Designing a minibinder for a Nitrososphaerota methyltransferase domain

How can a small helical protein hold a surface that is greasy in one place and charged in another? This site, on a methyltransferase domain-containing protein from Nitrososphaerota, mixes aromatic and aliphatic side chains with serines and a lysine-bearing loop. A binder must cover the nonpolar parts without stranding the polar ones.

The target sequence: MTFSNKWDTCYKNKTHSMNNWPFSDLVSYVMRFSKPGKSKIRVLELGCGSGANIPFFLSLNAEYFGIDGSKTTIRKLKKKYPMLKNNIVVGDFTKELPFQKKFDLIVDRASINHNPTNGIKKCLDLVHQKLKTNGKFIGIDWFSTRDIGYKSGRKTNDIFTKSYVGGRYYGVSKIHFNNEKHLLNLLKNFKILCLDEKIYKSIIPIKNKTIAVWNIVAQKS

The starting design, a 65-residue minibinder: MNKILDFLEEAAKRGSIDTFAAIFNYLINDGGKEFPPTKEEWDELEDIVKKYYPDSDFLEKLRSR

Modelled complex:
């Protein structure tokens, strides 16, 4: 059977869906810190995107909820996961989390980092409100100020937020970077259970290209 | 438990060893103590390890749990 132009178009248009597998650090930190057992957990994902992490949460028999700013993305997810159609919404998680329920677990993988400090503070206040007592927030791949993009970005009003106009970094126009002191301040209303900085330094082909991110776990007391 | 083992096998098929290890370690430690897999589920996990990771220490860890 030969590939047709129709199949080639599907593969080209499906480049993002070919990456639709859960992020390993998200899986690792959820298993280590949420310790899912026989009790069904209620989970909210901030910036659910193409739904890459949904298969993992479904494998845990979790009650999954998601929020994303893209109407197109949410429409596609509701079609792909009809059982979740009432649980995933279009919205801005820096302004509201429009769910009546509270959550055992709220996760973010590299979505909150497109906001300045005041937006992130508002989001984390909402996260704190929507967590059950002893519920956890897990943030994965939050950029570090040690990342090479921190120096190369254009300054904004916020020293932790850089813009990338004309020359895009990771395909985005704005990235928020964190150091330890800044994270401690952002998470001051939580009990911090884990604060890991992951640093990758390339030697070849580009010497001293540094990729640096934080993985964090915070608990509502 | 069958859903998590199906996902674990898919992780193995994809070569996602970090994802596999995260779930495997949960099962043999914390999850296995509070809500232990059945004998049949432990046998299924052993079969998955033998099929996808025959040269790893996962099998030894599983048998010594």
């Amino acid at each position: 059977m030969t590939f047709s132009n129709k199949w080639d178009t599907c593969y080209k248009n499906k480049t993002h869906s070919m990456n639709n597998w859960p992020f390993s650090d998200l899986v690792s930190y959820v298993m280590r810190f949420s310790k899912p057992g026989k009790s069904k957990i209620r989970v909210l994902e901030l910036g659910c995107g193409s739904g890459a992490n949904i298969p993992f949460f479904l494998s845990l028999n979790a009650e999954y909820f998601g929020i994303d700013g893209s109407k197109t993305t949410i429409r596609k997810l509701k079609k792909k996961y009809p059982m979740l159609k009432n649980n995933i919404v279009v919205g801005d998680f820096t302004k509201e989390l429009p769910f009546q329920k509270k959550f055992d677990l709220i996760v973010d993988r590299a979505s909150i980092n497109h906001n300045p400090t005041n937006g992130i503070k508002k989001c984390l206040d909402l996260v704190h409100q929507k967590l059950k007592t002893n519920g956890k927030f897990i943030g994965i791949d939050w950029f570090s100020t040690r990342d090479i993009g921190y120096k190369s970005g254009r300054k904004t009003n916020d020293i932790f937020t850089k813009s990338y106009v004309g020359g895009r970094y990771y395909g985005v126009s704005k990235i928020h970077f964190n150091n330890e002191k800044h994270l401690l301040n952002l998470l001051k209303n939580f009990k911090i259970l884990c604060l890991d900085e992951k640093i990758y330094k390339s030697i070849i082909p580009i010497k001293n290209k540094t990729i640096a991110v934080w993985n964090i776990v915070a608990q509502k007391s | 438990m069958n859903k998590i083992l199906d996902f674990l096998e898919e992780a193995a098929k994809r070569g996602s060893i970090d994802t596999f290890a995260a779930i495997f370690n949960y099962l043999i430690n914390d999850g296995g103590k509070e809500f232990p897999p059945t004998k049949e589920e432990w046998d299924e996990l052993e079969d998955i390890v033998k099929k996808y990771y025959p040269d790893s220490d996962f099998l030894e860890k599983l048998r010594s749990r």

All structures and outcomes here are computed, and none has been tested by experiment. Every change is in the binder, and each mutant is made from, and compared with, the best design so far.

1. What is the net effect of I4W on binding? Prediction: a large loss. I4, in the binder's first helix, only grazes target S59 and L60, and with tryptophan there the complex has no reliable placement. The large, rigid indole probably does not fit.

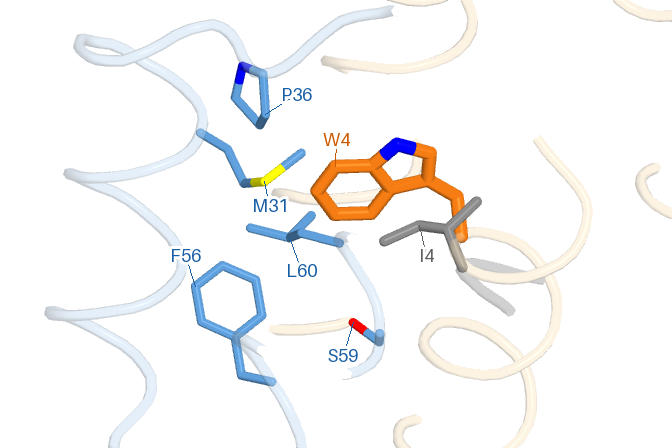
I4W laid onto the earlier pose near target M31, F56, S59 and L60, with the old side chain gray, the new one orange and target residues blue. Here and below, any dashes link polar atoms that lie close in one sampled model; the text goes by what most predictions agree on, which may be fewer bonds.

2. Does K3P cost us any binding? Prediction: no, binding holds. Proline rests against target S59 as lysine does, and binder S16 adds packing on target W21. The charge seems dispensable, and proline is often tolerated near the start of a helix. Without a gain, we keep K3.

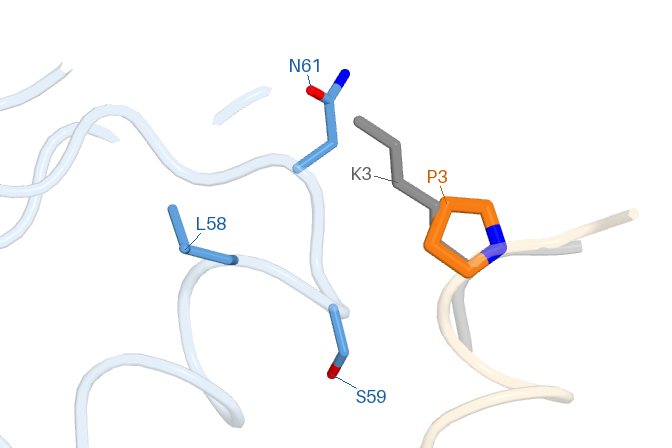
K3P beside target L58, S59 and N61.

3. Does R14W weaken or strengthen the grip? Prediction: it weakens it greatly. R14, in the first helix, lies against target W21. One might expect two indoles to stack, but no dependable pose emerges. Arginine's flexible, cationic side chain may suit that ring better.

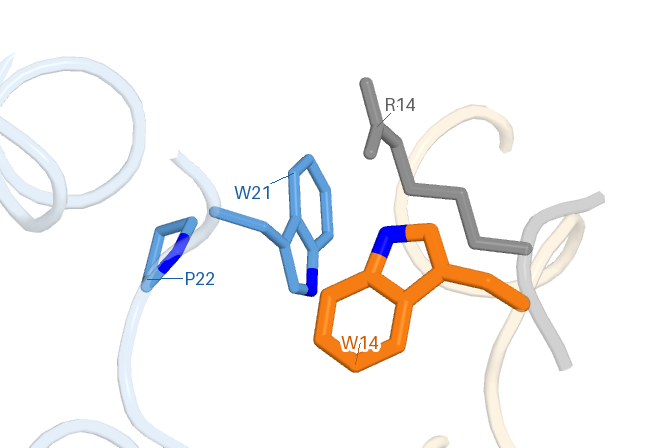
R14W laid onto the earlier pose, with target W21 and P22.

4. Is A22L worse than the best design so far? Prediction: yes, far worse. A22, in the second helix, sits against target S28, and the leucine mutant finds no convincing binding position. Where helices approach closely, a methyl group may be all that fits.

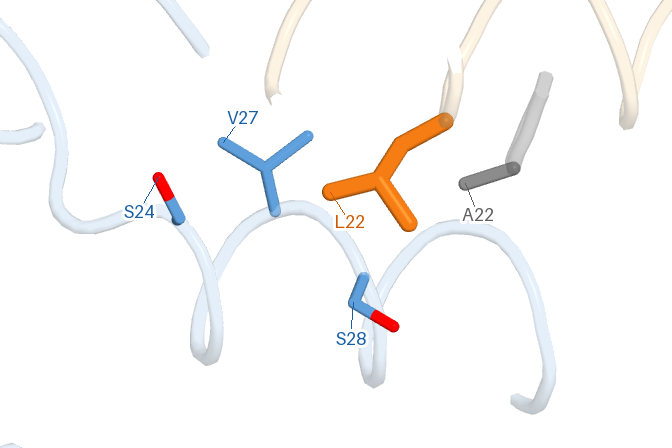
A22L facing target S24, V27 and S28.

5. What does D18L do to binding overall? Prediction: no net effect. Aspartate and leucine alike only brush target S24 from the second helix. A nonpolar group presumably earns little when it has so little to cover, and D18 stays.

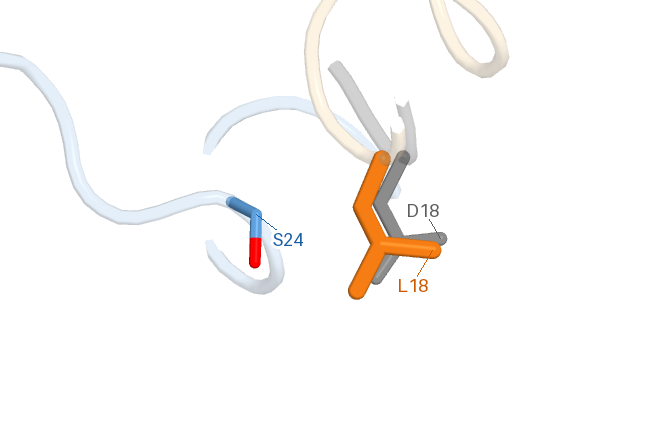
D18L next to target S24.

6. Is there a price for K3Y? Prediction: yes, binding is lost. Tyrosine retains the contact with target S59 and also reaches target F3. The contacts do not explain the loss, but they show that touching more of the target need not help.

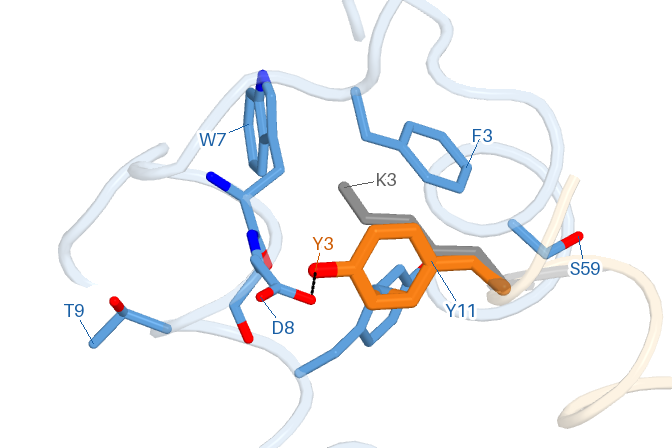
K3Y with the old binder laid onto the new pose, showing target residues including F3, W7 and S59.

7. Does T19I loosen or tighten the hold? Prediction: it tightens it. In the second helix, threonine packs only against target V27, whereas isoleucine also meets target W21, P22 and S24. Trading a hydroxyl for an ethyl group keeps the branched shape and plausibly fills a largely nonpolar space. We carry T19I forward.

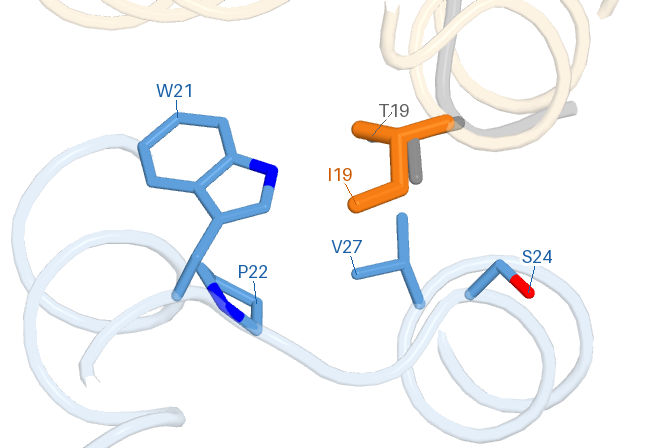
T19I among target W21, P22, S24 and V27.

8. Is the I4L mutant a poorer binder? Prediction: no, it is better. In place of isoleucine's glancing contacts, L4 forms a backbone-to-backbone hydrogen bond with target S59. Binder D30 also recovers a salt bridge to target K35 seen in the starting design. Leucine branches farther from the backbone than isoleucine and is smaller than tryptophan, so it may let the helix settle closer. I4L joins T19I.

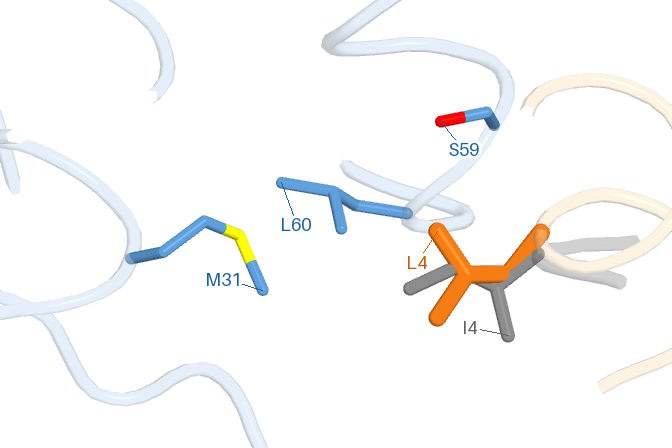
I4L near target M31, S59 and L60.

9. What is the net result of S16M? Prediction: a large loss of binding. S16, in the loop between the first and second helices, hydrogen-bonds to target W21. Methionine merely packs there, and the bridge from binder D30 to target K35 disappears too. A small polar group seems to suit this spot better than a long greasy one.

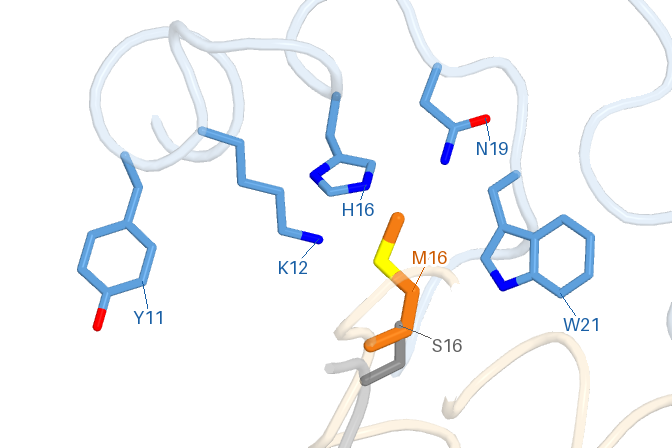
S16M with target residues including H16, N19 and W21.

10. Does P36E cost us anything? Prediction: no, it gains a great deal of binding. Binder P36, in the loop after the second helix, has no lasting target contact, while glutamate forms a salt bridge with target K38. Binder Y26 gains a hydrogen bond to the backbone of target K35, and binder F35 now packs against the target's own P36. Charge pairing probably helps, and removing proline may also free the loop. We keep P36E alongside T19I and I4L.

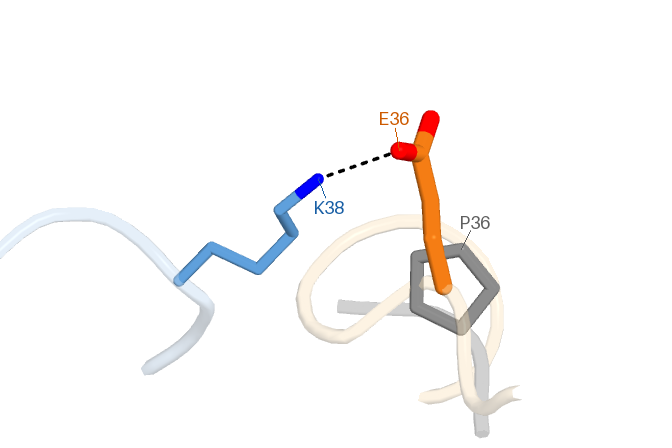
P36E and target K38.

11. Does A21S weaken or strengthen the grip? Prediction: neither, it is essentially unchanged. Neither residue at this position in the second helix engages the target steadily, which likely explains the indifference. Binder L4 picks up target L60 without evident benefit, so alanine stays.

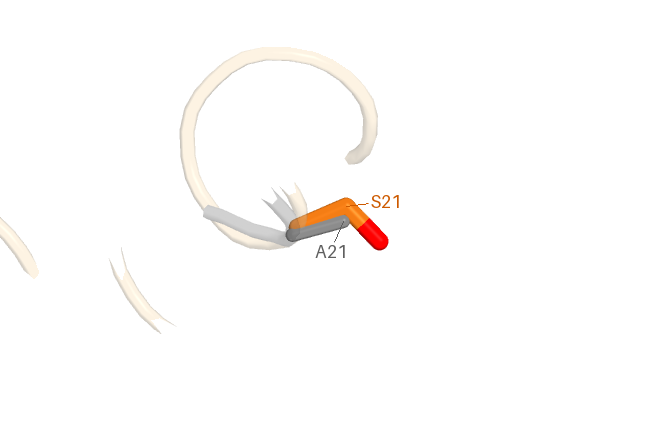
A21S, with no target residue near enough to draw.

12. Is F7L worse at binding? Prediction: yes, it is worse. From the first helix, F7 spans target W21, P22, P55, F56 and S59. Leucine loses both prolines, although binder L4 gains target L60. Aromatic faces pack well on proline rings, and leucine is probably too small to cover this patch.

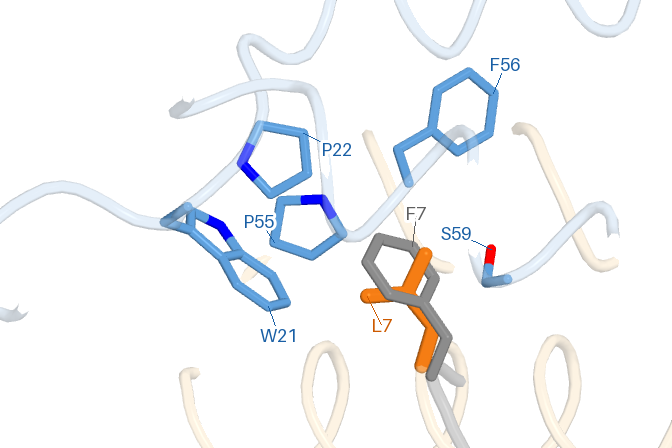
F7L against target W21, P22, P55, F56 and S59.

13. What is the overall effect of E34K on binding? Prediction: no net effect. At the end of the second helix, both residues hydrogen-bond to target K38 backbone to backbone, which may be why reversing the charge is tolerated. New packing of the lysine on target K35, and of binder E36 on target K38, brings no clear advantage. E34 remains.

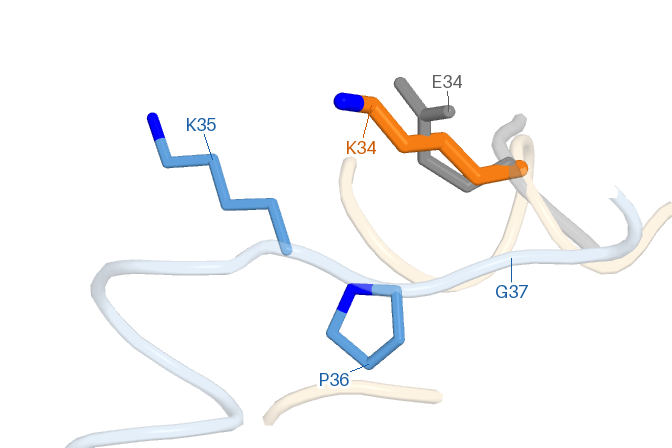
E34K beside target K35, P36 and G37.

14. Do we give up binding with A11S? Prediction: no, it holds. A11, in the first helix, skims target W21, and serine makes a hydrogen bond to it. However, binder S16 loses its hydrogen bond to W21 and binder I19 its packing there, while binder I23 gains target F56. The exchanges appear to cancel, and we keep A11.

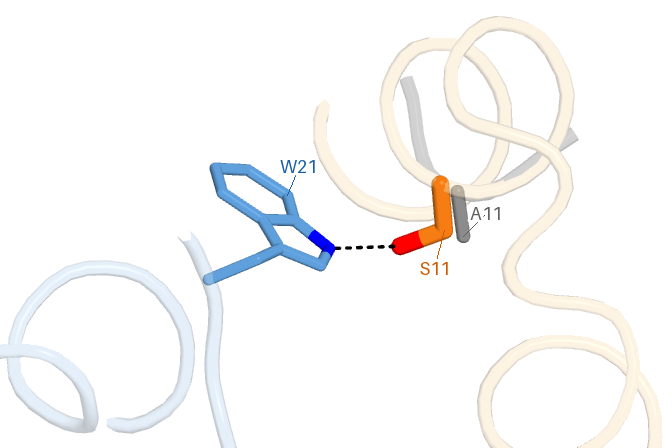
A11S next to target W21.

15. Does R14Y slacken or firm up the hold? Prediction: it slackens it. Arginine packs against target W21, but tyrosine makes no persistent target contact, and binder L4 reaching target L60 does not compensate. As with tryptophan, an aromatic ring seems unable to reproduce arginine's fit.

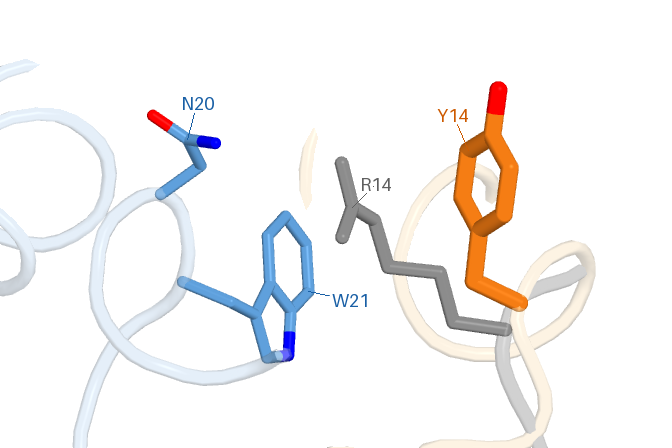
R14Y with target N20 and W21.

16. Is D30E worse than the best design so far? Prediction: no, it is equivalent. D30, in the second helix, now only grazes target K35, and glutamate has no stable contact at all. The earlier salt bridge apparently matters little in this design, and D30 stays.

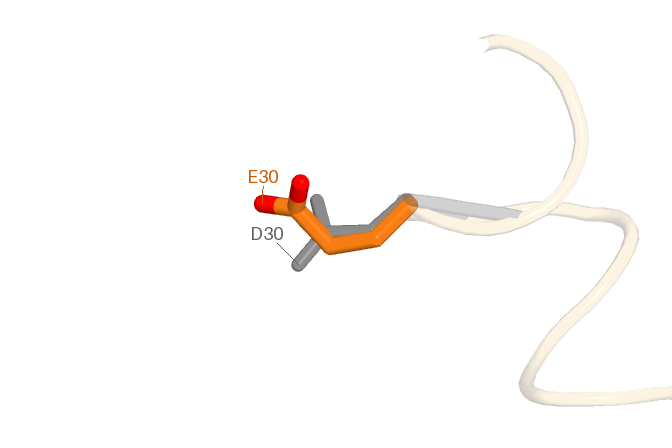
D30E with the old binder laid onto the new pose and no target residue near enough to draw.

The best design overall is I4L/T19I/P36E. It is predicted to bind far better than the starting design, with a confidently modelled interface.

Its sequence: MNKLLDFLEEAAKRGSIDIFAAIFNYLINDGGKEFEPTKEEWDELEDIVKKYYPDSDFLEKLRSR

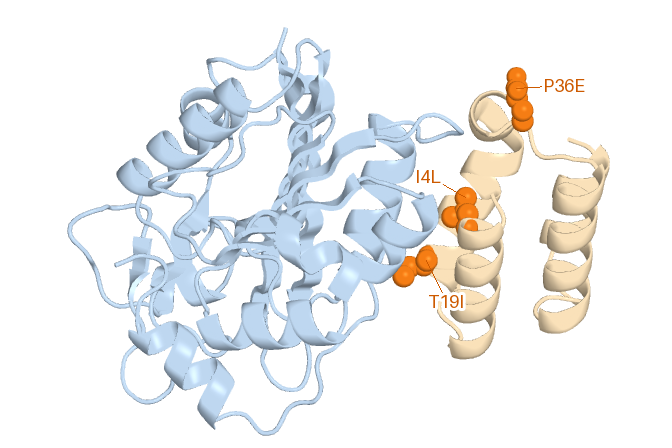
The final complex, with the target pale blue, the binder pale orange and the side chains of I4L/T19I/P36E as orange spheres.

So what does this target want? The predictions favor good coverage of its nonpolar patch: an aromatic ring at binder position 7 across target W21, P22, P55 and F56, and isoleucine at 19 reaching from target W21 to V27. Around target W21, they favor arginine at binder position 14 and a small hydrogen-bonding residue at 16. Close approaches appear to need leucine at binder position 4, by target S59, and alanine at 22, against target S28.

At the lysine-bearing loop, the predictions favor glutamate at binder position 36, paired with target K38. Binder I23, Y26 and F35 extend the modelled interface from target V27 and M31 into that loop, though no mutant tests them. The changes tried at binder positions 11, 18, 21, 30 and 34 make little predicted difference. What the predictions mainly disfavor is misplaced bulk, meaning aromatic rings at 3, 4 or 14, methionine at 16 and leucine at 22, along with shrinking F7 to leucine.